# An antibody Fv against a flatworm TPR-region protein

A helical protein surface poses an awkward problem for an antibody. Most backbone polar groups are already paired within the helices, so the binding loops must work largely with side chains, covering the greasy ones without stranding the charged ones beside them. The target here, a TPR_REGION domain-containing protein from Platyhelminthes, presents such a mixed surface.

Target sequence: MGRFTIAAKHHMTIAEIYETVLGDMNEAVRHYEQAADYYKGEESNSSAMKCQLMVAQLSAQAGQYDKAAHIFEEAGNYAMDNKLLKYGAKDHFFKATICHFCVDIINGQKALQSYMEAFPMFADSRECALMKKLSEALEQENVEAFTSAVQDYDTITRLDPWITSLLLKLKKTMADEEDIT

Starting Fv: VH: DVQLQESGPSLVKPSQTLSLTCSVTGDSVTSLSWSWIRKFPGNRLEYMGYVSLTLRLQYNPSLKSRISITRDTSKNQYYLDLNSVTTEDTATYYCANAAGDYWGQGTLVTVSA VL: DIVLTQSPATLSVTPGNSVSLSCRASQSVDKFLHWYQQKSHESPRLLIKYASERVSGIPSRFRGRGRGTRFRLSINSVETEDFGMYFCQQIYSPNLTFGGGTKLEIK

This is the structural model for those sequences.
Amino acid sequence: MGRFTIAAKHHMTIAEIYETVLGDMNEAVRHYEQAADYYKGEESNSSAMKCQLMVAQLSAQAGQYDKAAHIFEEAGNYAMDNKLLKYGAKDHFFKATICHFCVDIINGQKALQSYMEAFPMFADSRECALMKKLSEALEQENVEAFTSAVQDYDTITRLDPWITSLLLKLKKTMADEEDIT
Amino acid sequence: DVQLQESGPSLVKPSQTLSLTCSVTGDSVTSLSWSWIRKFPGNRLEYMGYVSLTLRLQYNPSLKSRISITRDTSKNQYYLDLNSVTTEDTATYYCANAAGDYWGQGTLVTVSA
Amino acid sequence: DIVLTQSPATLSVTPGNSVSLSCRASQSVDKFLHWYQQKSHESPRLLIKYASERVSGIPSRFRGRGRGTRFRLSINSVETEDFGMYFCQQIYSPNLTFGGGTKLEIK
Repeated sequence: MGRFTIAAKHHMTIAEIYETVLGDMNEAVRHYEQAADYYKGEESNSSAMKCQLMVAQLSAQAGQYDKAAHIFEEAGNYAMDNKLLKYGAKDHFFKATICHFCVDIINGQKALQSYMEAFPMFADSRECALMKKLSEALEQENVEAFTSAVQDYDTITRLDPWITSLLLKLKKTMADEEDIT
Repeated sequence: DVQLQESGPSLVKPSQTLSLTCSVTGDSVTSLSWSWIRKFPGNRLEYMGYVSLTLRLQYNPSLKSRISITRDTSKNQYYLDLNSVTTEDTATYYCANAAGDYWGQGTLVTVSA
Repeated sequence: DIVLTQSPATLSVTPGNSVSLSCRASQSVDKFLHWYQQKSHESPRLLIKYASERVSGIPSRFRGRGRGTRFRLSINSVETEDFGMYFCQQIYSPNLTFGGGTKLEIK
């Protein structure tokens, strides 16, 4: 085991302590990023990517949606051109799209269209179909349509709790902008 | 300023489920990771487990088949359920954040017929 | 599980004297070791985190040191309010564990 791999695993352990026991997302992200750098130094790109995906998830949970979106987008772009990884690319683009919508609706719509054009497997996915329904619900400020679309998806394919939390925050942006003219 | 308060029964019969509530004030239950710790007669502390702020669970392996820790954002509370108790579960039970900065006052639970 | 062995089990001291409490881990916990004080009828109080970082409001007479498997808590010039139980805790392993404690009592 090389010195960079030993250092990477040490930072992974520390990152997990900060993520769970200590509840310090900024420190957890910093250590996952350091682990990714050490794994890249060993040319362990698979392990480096796993660390970066943790950075993206924690960044999204901390409200750093633009940072998270770019990492998930990079992961999707990398995976879609890799014969062994391409079936995971749709999940990365799904998460990137959600993060872009959390930045603002126009950013999300542009990202969604871009990913559909870049990767037909995503365009044909249930994840993309969900994002199209959510995009329409957000435009129309239709809270009921938003909720129904998420519930229908979740009934067949269970969403990770942190994804559900992000979608709840996105749904609330319609309530916060309730303005009667 | 975060404050924690345990509530629940002080007496539980063997084979029953011990259920405790920790009420959190001064911060959201979603902001920290939350734990249960118990102190046995003889001053031995045992870490029972935690639920992280991202809802990851960790249970002491000696309790894994009997313990459940859950939280309720709407009530700003989290809970301990310990199934199939015996007299060896008699202890003072504390709620605390997992990092150990904030502790409740503790509640003595006696398991006796 | 990571076992923490505290010694001595009981330490008798005259106020004004200094003491040192030991905590030994069965495997490395790096710096991820905490020290708690628990007085009679009180909840545990965090004194030292990360082996050596004093928590805000803890008197400077409390000092922690160590890394890896061997840790010590020093109390310079013990005061009457310092008597009670002292526990070490590791947070390195997901299954968090406490040491057996050291009782600090008046001589």

All structures and binding outcomes below are computed, and no measured affinity supports them. Numbering runs sequentially along each chain and follows no antibody scheme. Binder residues carry the prefix VH or VL, and residues without one belong to the target. Each step mutates the reference, the best design so far.

## CDR-H2 and the VL rim

Step 1. With VH R56->S and VL Y92->F, predicted binding comes out far weaker than for the reference, the starting Fv. In the reference, VH R56 forms a salt bridge with E19 and leans on T20, while VL Y92 lies against T13 and I17. The variant has no reliable pose, so its contacts cannot be read. Serine lacks the reach and charge of arginine, which seems a bigger change than removing a tyrosine hydroxyl, but the two effects are not separated.

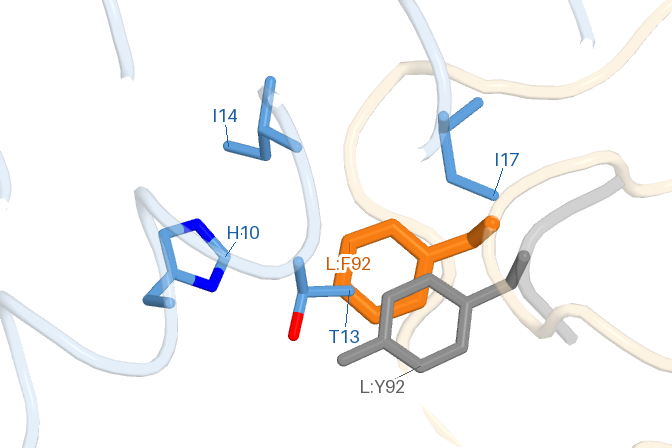
VL Y92->F near H10, T13, I14 and I17, with the old side chain gray, the new one orange and target residues blue. Dashes in these pictures mark polar contacts in a single prediction; the text goes by what most predictions agree on, which may be fewer bonds.

Step 2. If VH R56->W and VL D30->G go ahead, the reference is expected to be much the better binder. Again the complex does not settle. VL D30 only grazes H10, so there is little direct contact to lose there, although glycine may loosen the loop. Tryptophan offers bulk but no charge to pair with E19, and the missing salt bridge is a plausible cause shared with step 1.

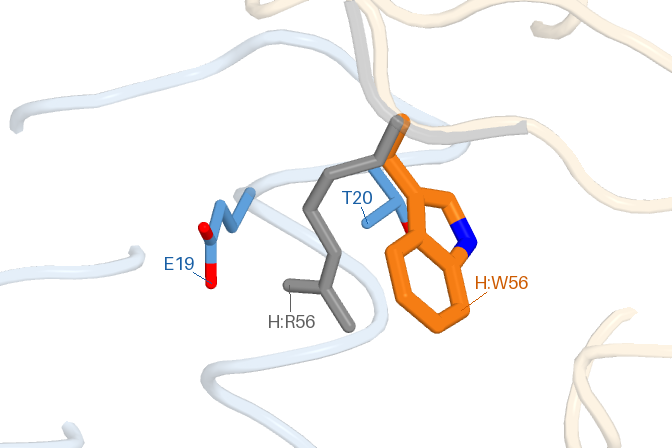
VH R56->W beside E19 and T20, with the variant laid onto the earlier design's pose.

Step 3. VH L53->R is flagged for a drop in predicted affinity. The leucine rests on G23 and M25, whereas the arginine keeps only M25. Neither target residue offers a countercharge, so a compact nonpolar side chain probably suits this spot better.

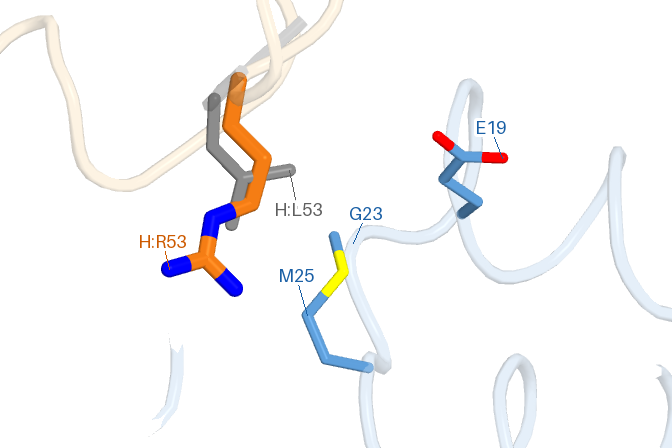
VH L53->R with target residues E19, G23 and M25.

## Around V21 and L22

Step 4. The computed outcome of VL L96->W is a loss of binding. Both side chains touch V21, but the heavy-chain contacts rearrange. VH Y50 loses its hydrogen bond to T20 and its contact with V21, and VH R56 leaves T20. In exchange, VH L53 meets T20, while VH T54 touches L58 and hydrogen-bonds through its backbone to Q61. The large indole appears to shift the whole fit, and the new contacts do not repay the old ones.

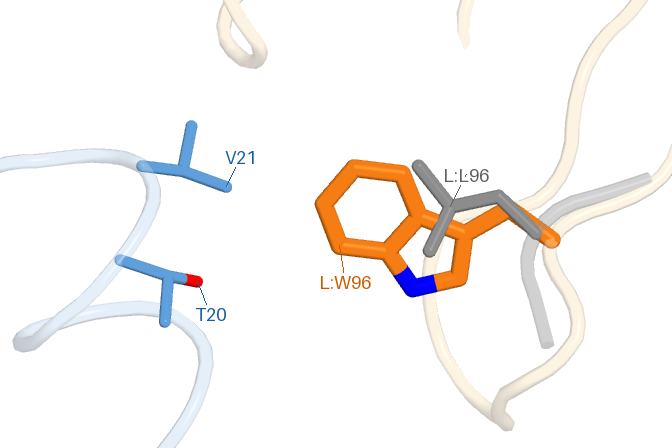
VL L96->W near T20 and V21, with the old binder laid onto the new pose.

Step 5. With VH A98->E and VL D30->N, modelled binding falls far below that of the reference. VH A98 sits against V21, and no trustworthy pose emerges for the variant. Pressing a carboxylate onto a valine would strip it of water without supplying a partner. That looks costlier than an acid-to-amide change at the edge near H10, though neither is tested alone.

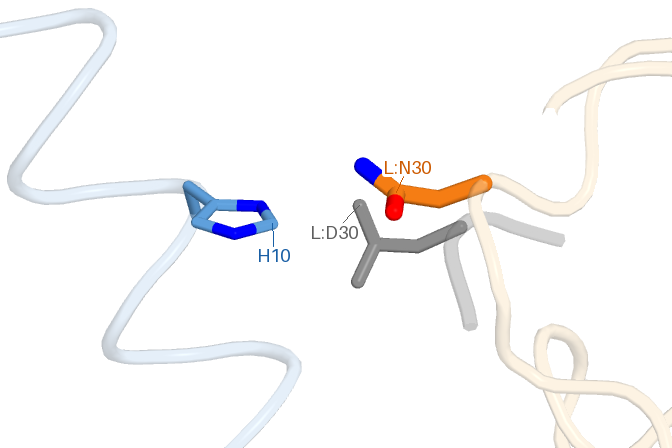
VL D30->N near H10, with the variant laid onto the earlier design's pose.

Step 6. If VH A99->V and VL D30->W are made, the reference is predicted to remain the better binder by a wide margin. VH A99 makes a backbone-to-backbone hydrogen bond with V21 and touches L22. Such a bond needs a close approach, which a branched valine might obstruct. Tryptophan could also crowd the edge by H10, and with the variant's placement unresolved, either may be responsible.

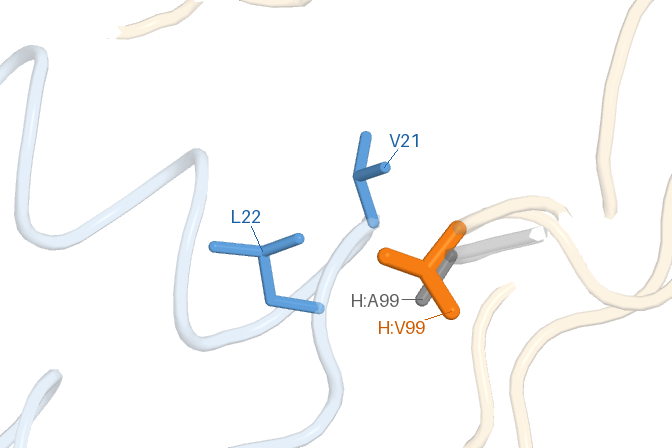
VH A99->V beside V21 and L22.

Step 7. For VL I91->L with VL L96->I, the affinity prediction points down. VL I91 nestles among I17, V21 and L22, and VL L96 also meets V21. The variant cannot be placed with confidence. Both mutations preserve size and hydrophobicity while moving a branch point, which suggests that shape matters in at least one of these positions.

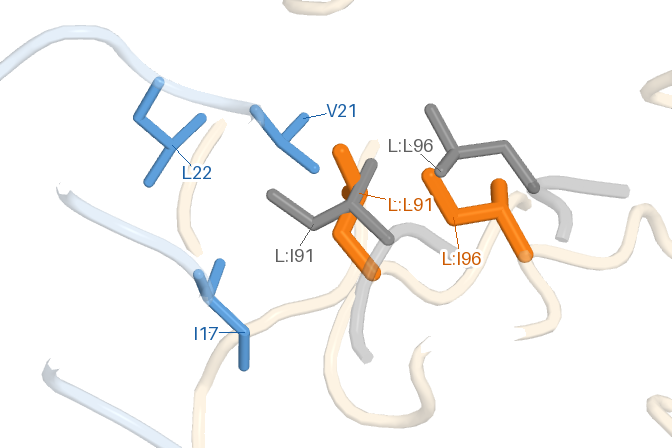
VL I91->L and VL L96->I around I17, V21 and L22.

## CDR-H1 and CDR-H2

Step 8. The predicted outcome of VH T30->S and VH L55->F is a gain in binding, and this variant becomes the reference. VH position 30 has no persistent target contact before or after. VH L55 has none either, but the phenylalanine reaches P161 and W162, far along the target sequence from the main contact helix. Aromatic rings sit well against proline and tryptophan, so this added patch is the likely source of the gain, although the serine's share is unknown.

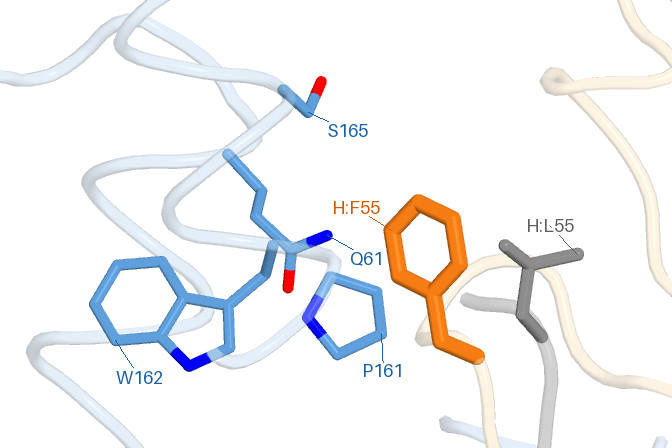
VH L55->F with target residues Q61, P161, W162 and S165.

Step 9. With VH F55->L and VH R56->W, computed binding comes out far weaker than for the new reference. No dependable pose remains. The pair removes both the ring that meets P161 and W162 and the charge that pairs with E19. The starting Fv holds a pose with leucine at VH 55, so suspicion falls mainly on the arginine replacement, as in step 2.

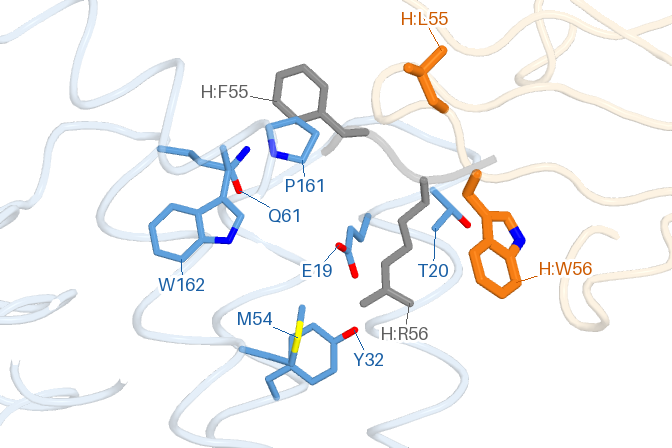
VH R56->W and VH F55->L amid target residues including E19, T20, P161 and W162.

Step 10. If VH S33->N and VH T54->V go ahead, the reference is expected to bind far better than the variant. VH S33 hydrogen-bonds to the backbone of T20. VH T54, which touches M25 in the starting Fv, lies against E19 in the current reference and hydrogen-bonds to it. Valine copies threonine's shape without its hydroxyl, and asparagine holds its polar group farther out than serine does. Both bonds are therefore at risk, but the model yields no clear arrangement in which to check them.

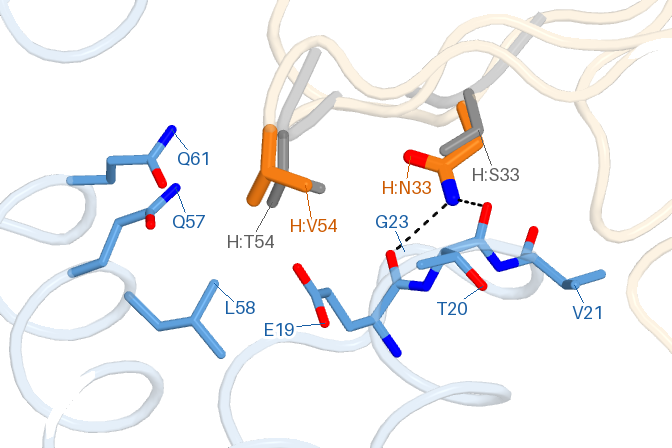
VH S33->N and VH T54->V near target residues including E19, T20, V21 and Q61.

Step 11. VH S33->P with VH F55->V is flagged for a steep fall in predicted affinity. The variant's pose is uncertain. Proline has no hydroxyl to offer the T20 backbone and may distort CDR-H1, while valine is probably too short to reach P161 and W162.

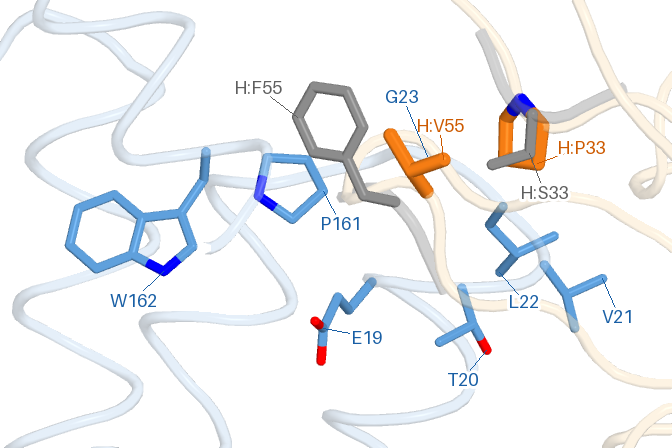
VH S33->P and VH F55->V with target residues including T20, V21, P161 and W162.

Step 12. The modelled outcome of VH S52->H and VH T54->Y is a large loss of binding. In the reference, these small residues lie directly against T20 and E19, respectively. The variant finds no convincing placement, plausibly because the rings need more room than the loop has. Tyrosine does retain a hydroxyl, but carries it far from where threonine's meets E19.

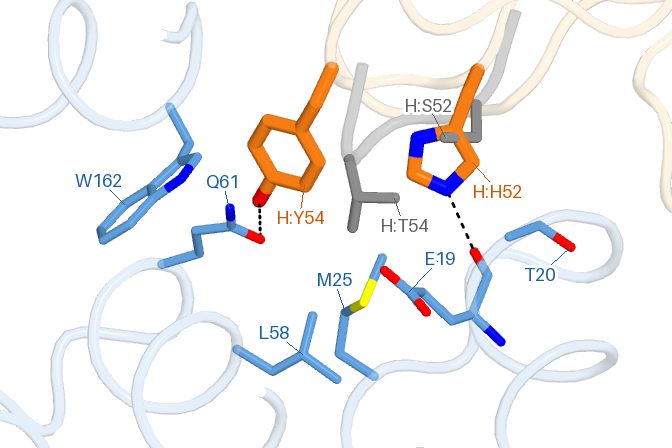
VH S52->H and VH T54->Y near target residues including E19, T20, M25 and L58.

## The CDR1 loops and CDR-L2

Step 13. With VH L32->R and VL D30->E, predicted binding comes out stronger, and both mutations pass into the reference. VH position 32 makes no lasting target contact with either side chain. VL D30 has no steady contact by this stage, whereas the glutamate hydrogen-bonds to H10. One extra methylene seems to bring the carboxylate within reach of the histidine. An indirect or electrostatic contribution from the arginine remains possible.

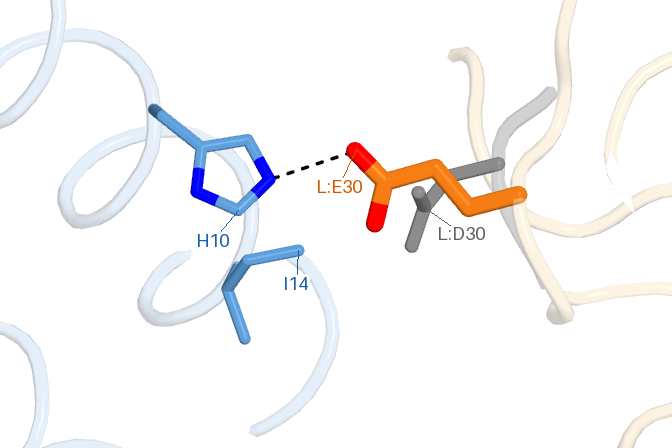
VL D30->E beside H10 and I14.

Step 14. If VL Y50->L goes ahead, the reference is predicted to be outperformed, so the mutation is kept. Leucine touches L22 just as tyrosine does. Nearby, VL F32 adds Y18 to its contacts with I14 and I17, while VH L53 loses G23. The smaller side chain may let the light chain settle more snugly against the helix. Since a gain accompanies the loss of G23 here, that contact alone probably does not explain step 3.

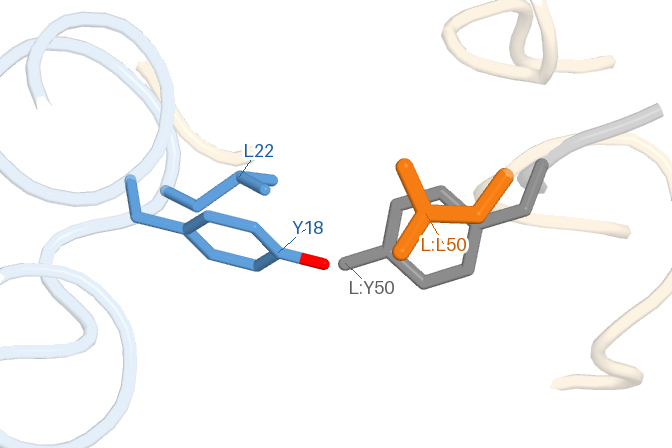
VL Y50->L next to Y18 and L22.

## CDR-H2 with CDR-L1 and CDR-H3

Step 15. For VH T54->I with VL F32->I, the affinity prediction points sharply down. The complex has no well-defined pose. Isoleucine at VH 54 cannot hydrogen-bond to E19 through its side chain, echoing the valine of step 10. At VL 32 it replaces a broad ring that spans I14, I17 and Y18. Either change could account for the loss.

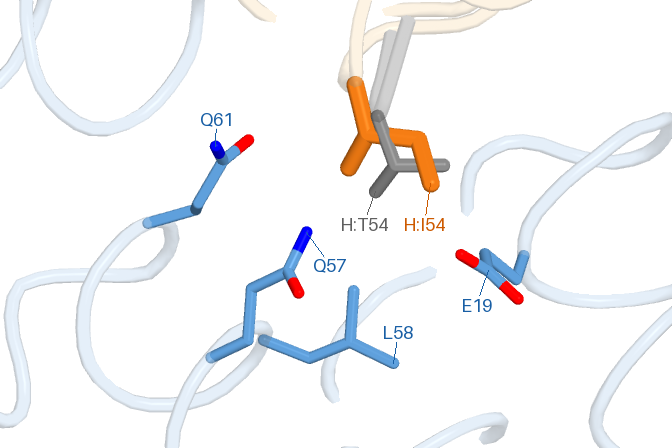
VH T54->I with target residues E19, Q57, L58 and Q61.

Step 16. The computed outcome of VH F55->V and VH A98->P is a loss of binding, and the reference stands. The valine makes no sustained contact, leaving P161 and W162 uncovered. Proline still touches V21 as alanine does, and VH R56 switches its salt bridge from E19 to E16. The lost aromatic contact fits the reading of step 8, though a stiffer CDR-H3 or the changed salt bridge may contribute.

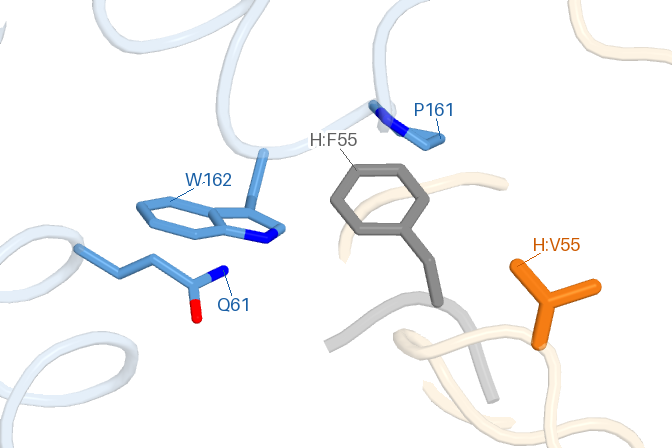
VH F55->V near Q61, P161 and W162.

## The resulting interface

The best design is the reference from step 14, carrying VH T30->S, VH L32->R, VH L55->F, VL D30->E and VL Y50->L. It is predicted to bind far better than the starting Fv, and its interface is modelled with confidence.

Final Fv: VH: DVQLQESGPSLVKPSQTLSLTCSVTGDSVSSRSWSWIRKFPGNRLEYMGYVSLTFRLQYNPSLKSRISITRDTSKNQYYLDLNSVTTEDTATYYCANAAGDYWGQGTLVTVSA VL: DIVLTQSPATLSVTPGNSVSLSCRASQSVEKFLHWYQQKSHESPRLLIKLASERVSGIPSRFRGRGRGTRFRLSINSVETEDFGMYFCQQIYSPNLTFGGGTKLEIK

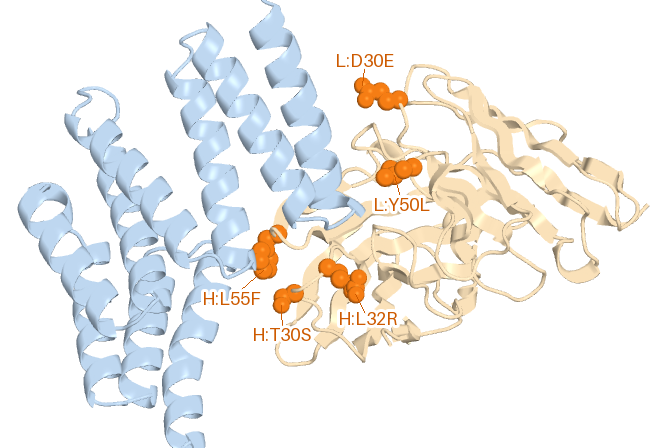
The whole final complex, with the target pale blue, the binder pale orange and side chains that differ from the start shown as orange spheres.

The predictions favor a closely fitted nonpolar center around I17, V21 and L22. Alanines at VH 98 and VH 99, isoleucine at VL 91 and leucines at VL 50 and VL 96 supply it, with VH A99 also bonding backbone to backbone with V21. The aromatic VL F32 and VL Y92 continue the cover along the helix, and a nonpolar VH L53 suits M25.

Beside that center, the models favor precisely placed polar partners. E19 takes the positive charge of VH R56 and the short hydroxyl side chain of VH T54. T20 takes hydrogen bonds from VH S33 and VH Y50, with a small VH S52 alongside. At the edges, the favored design reaches P161 and W162 with phenylalanine at VH 55, and H10 with glutamate at VL 30.

The predictions argue against tryptophan at VL 96 and arginine at VH 53, each tested alone. On the less direct evidence of paired mutations, they also discourage removing the partners of E19, shrinking VH F55, enlarging the small residues facing T20, and bringing charge or altered branching against V21.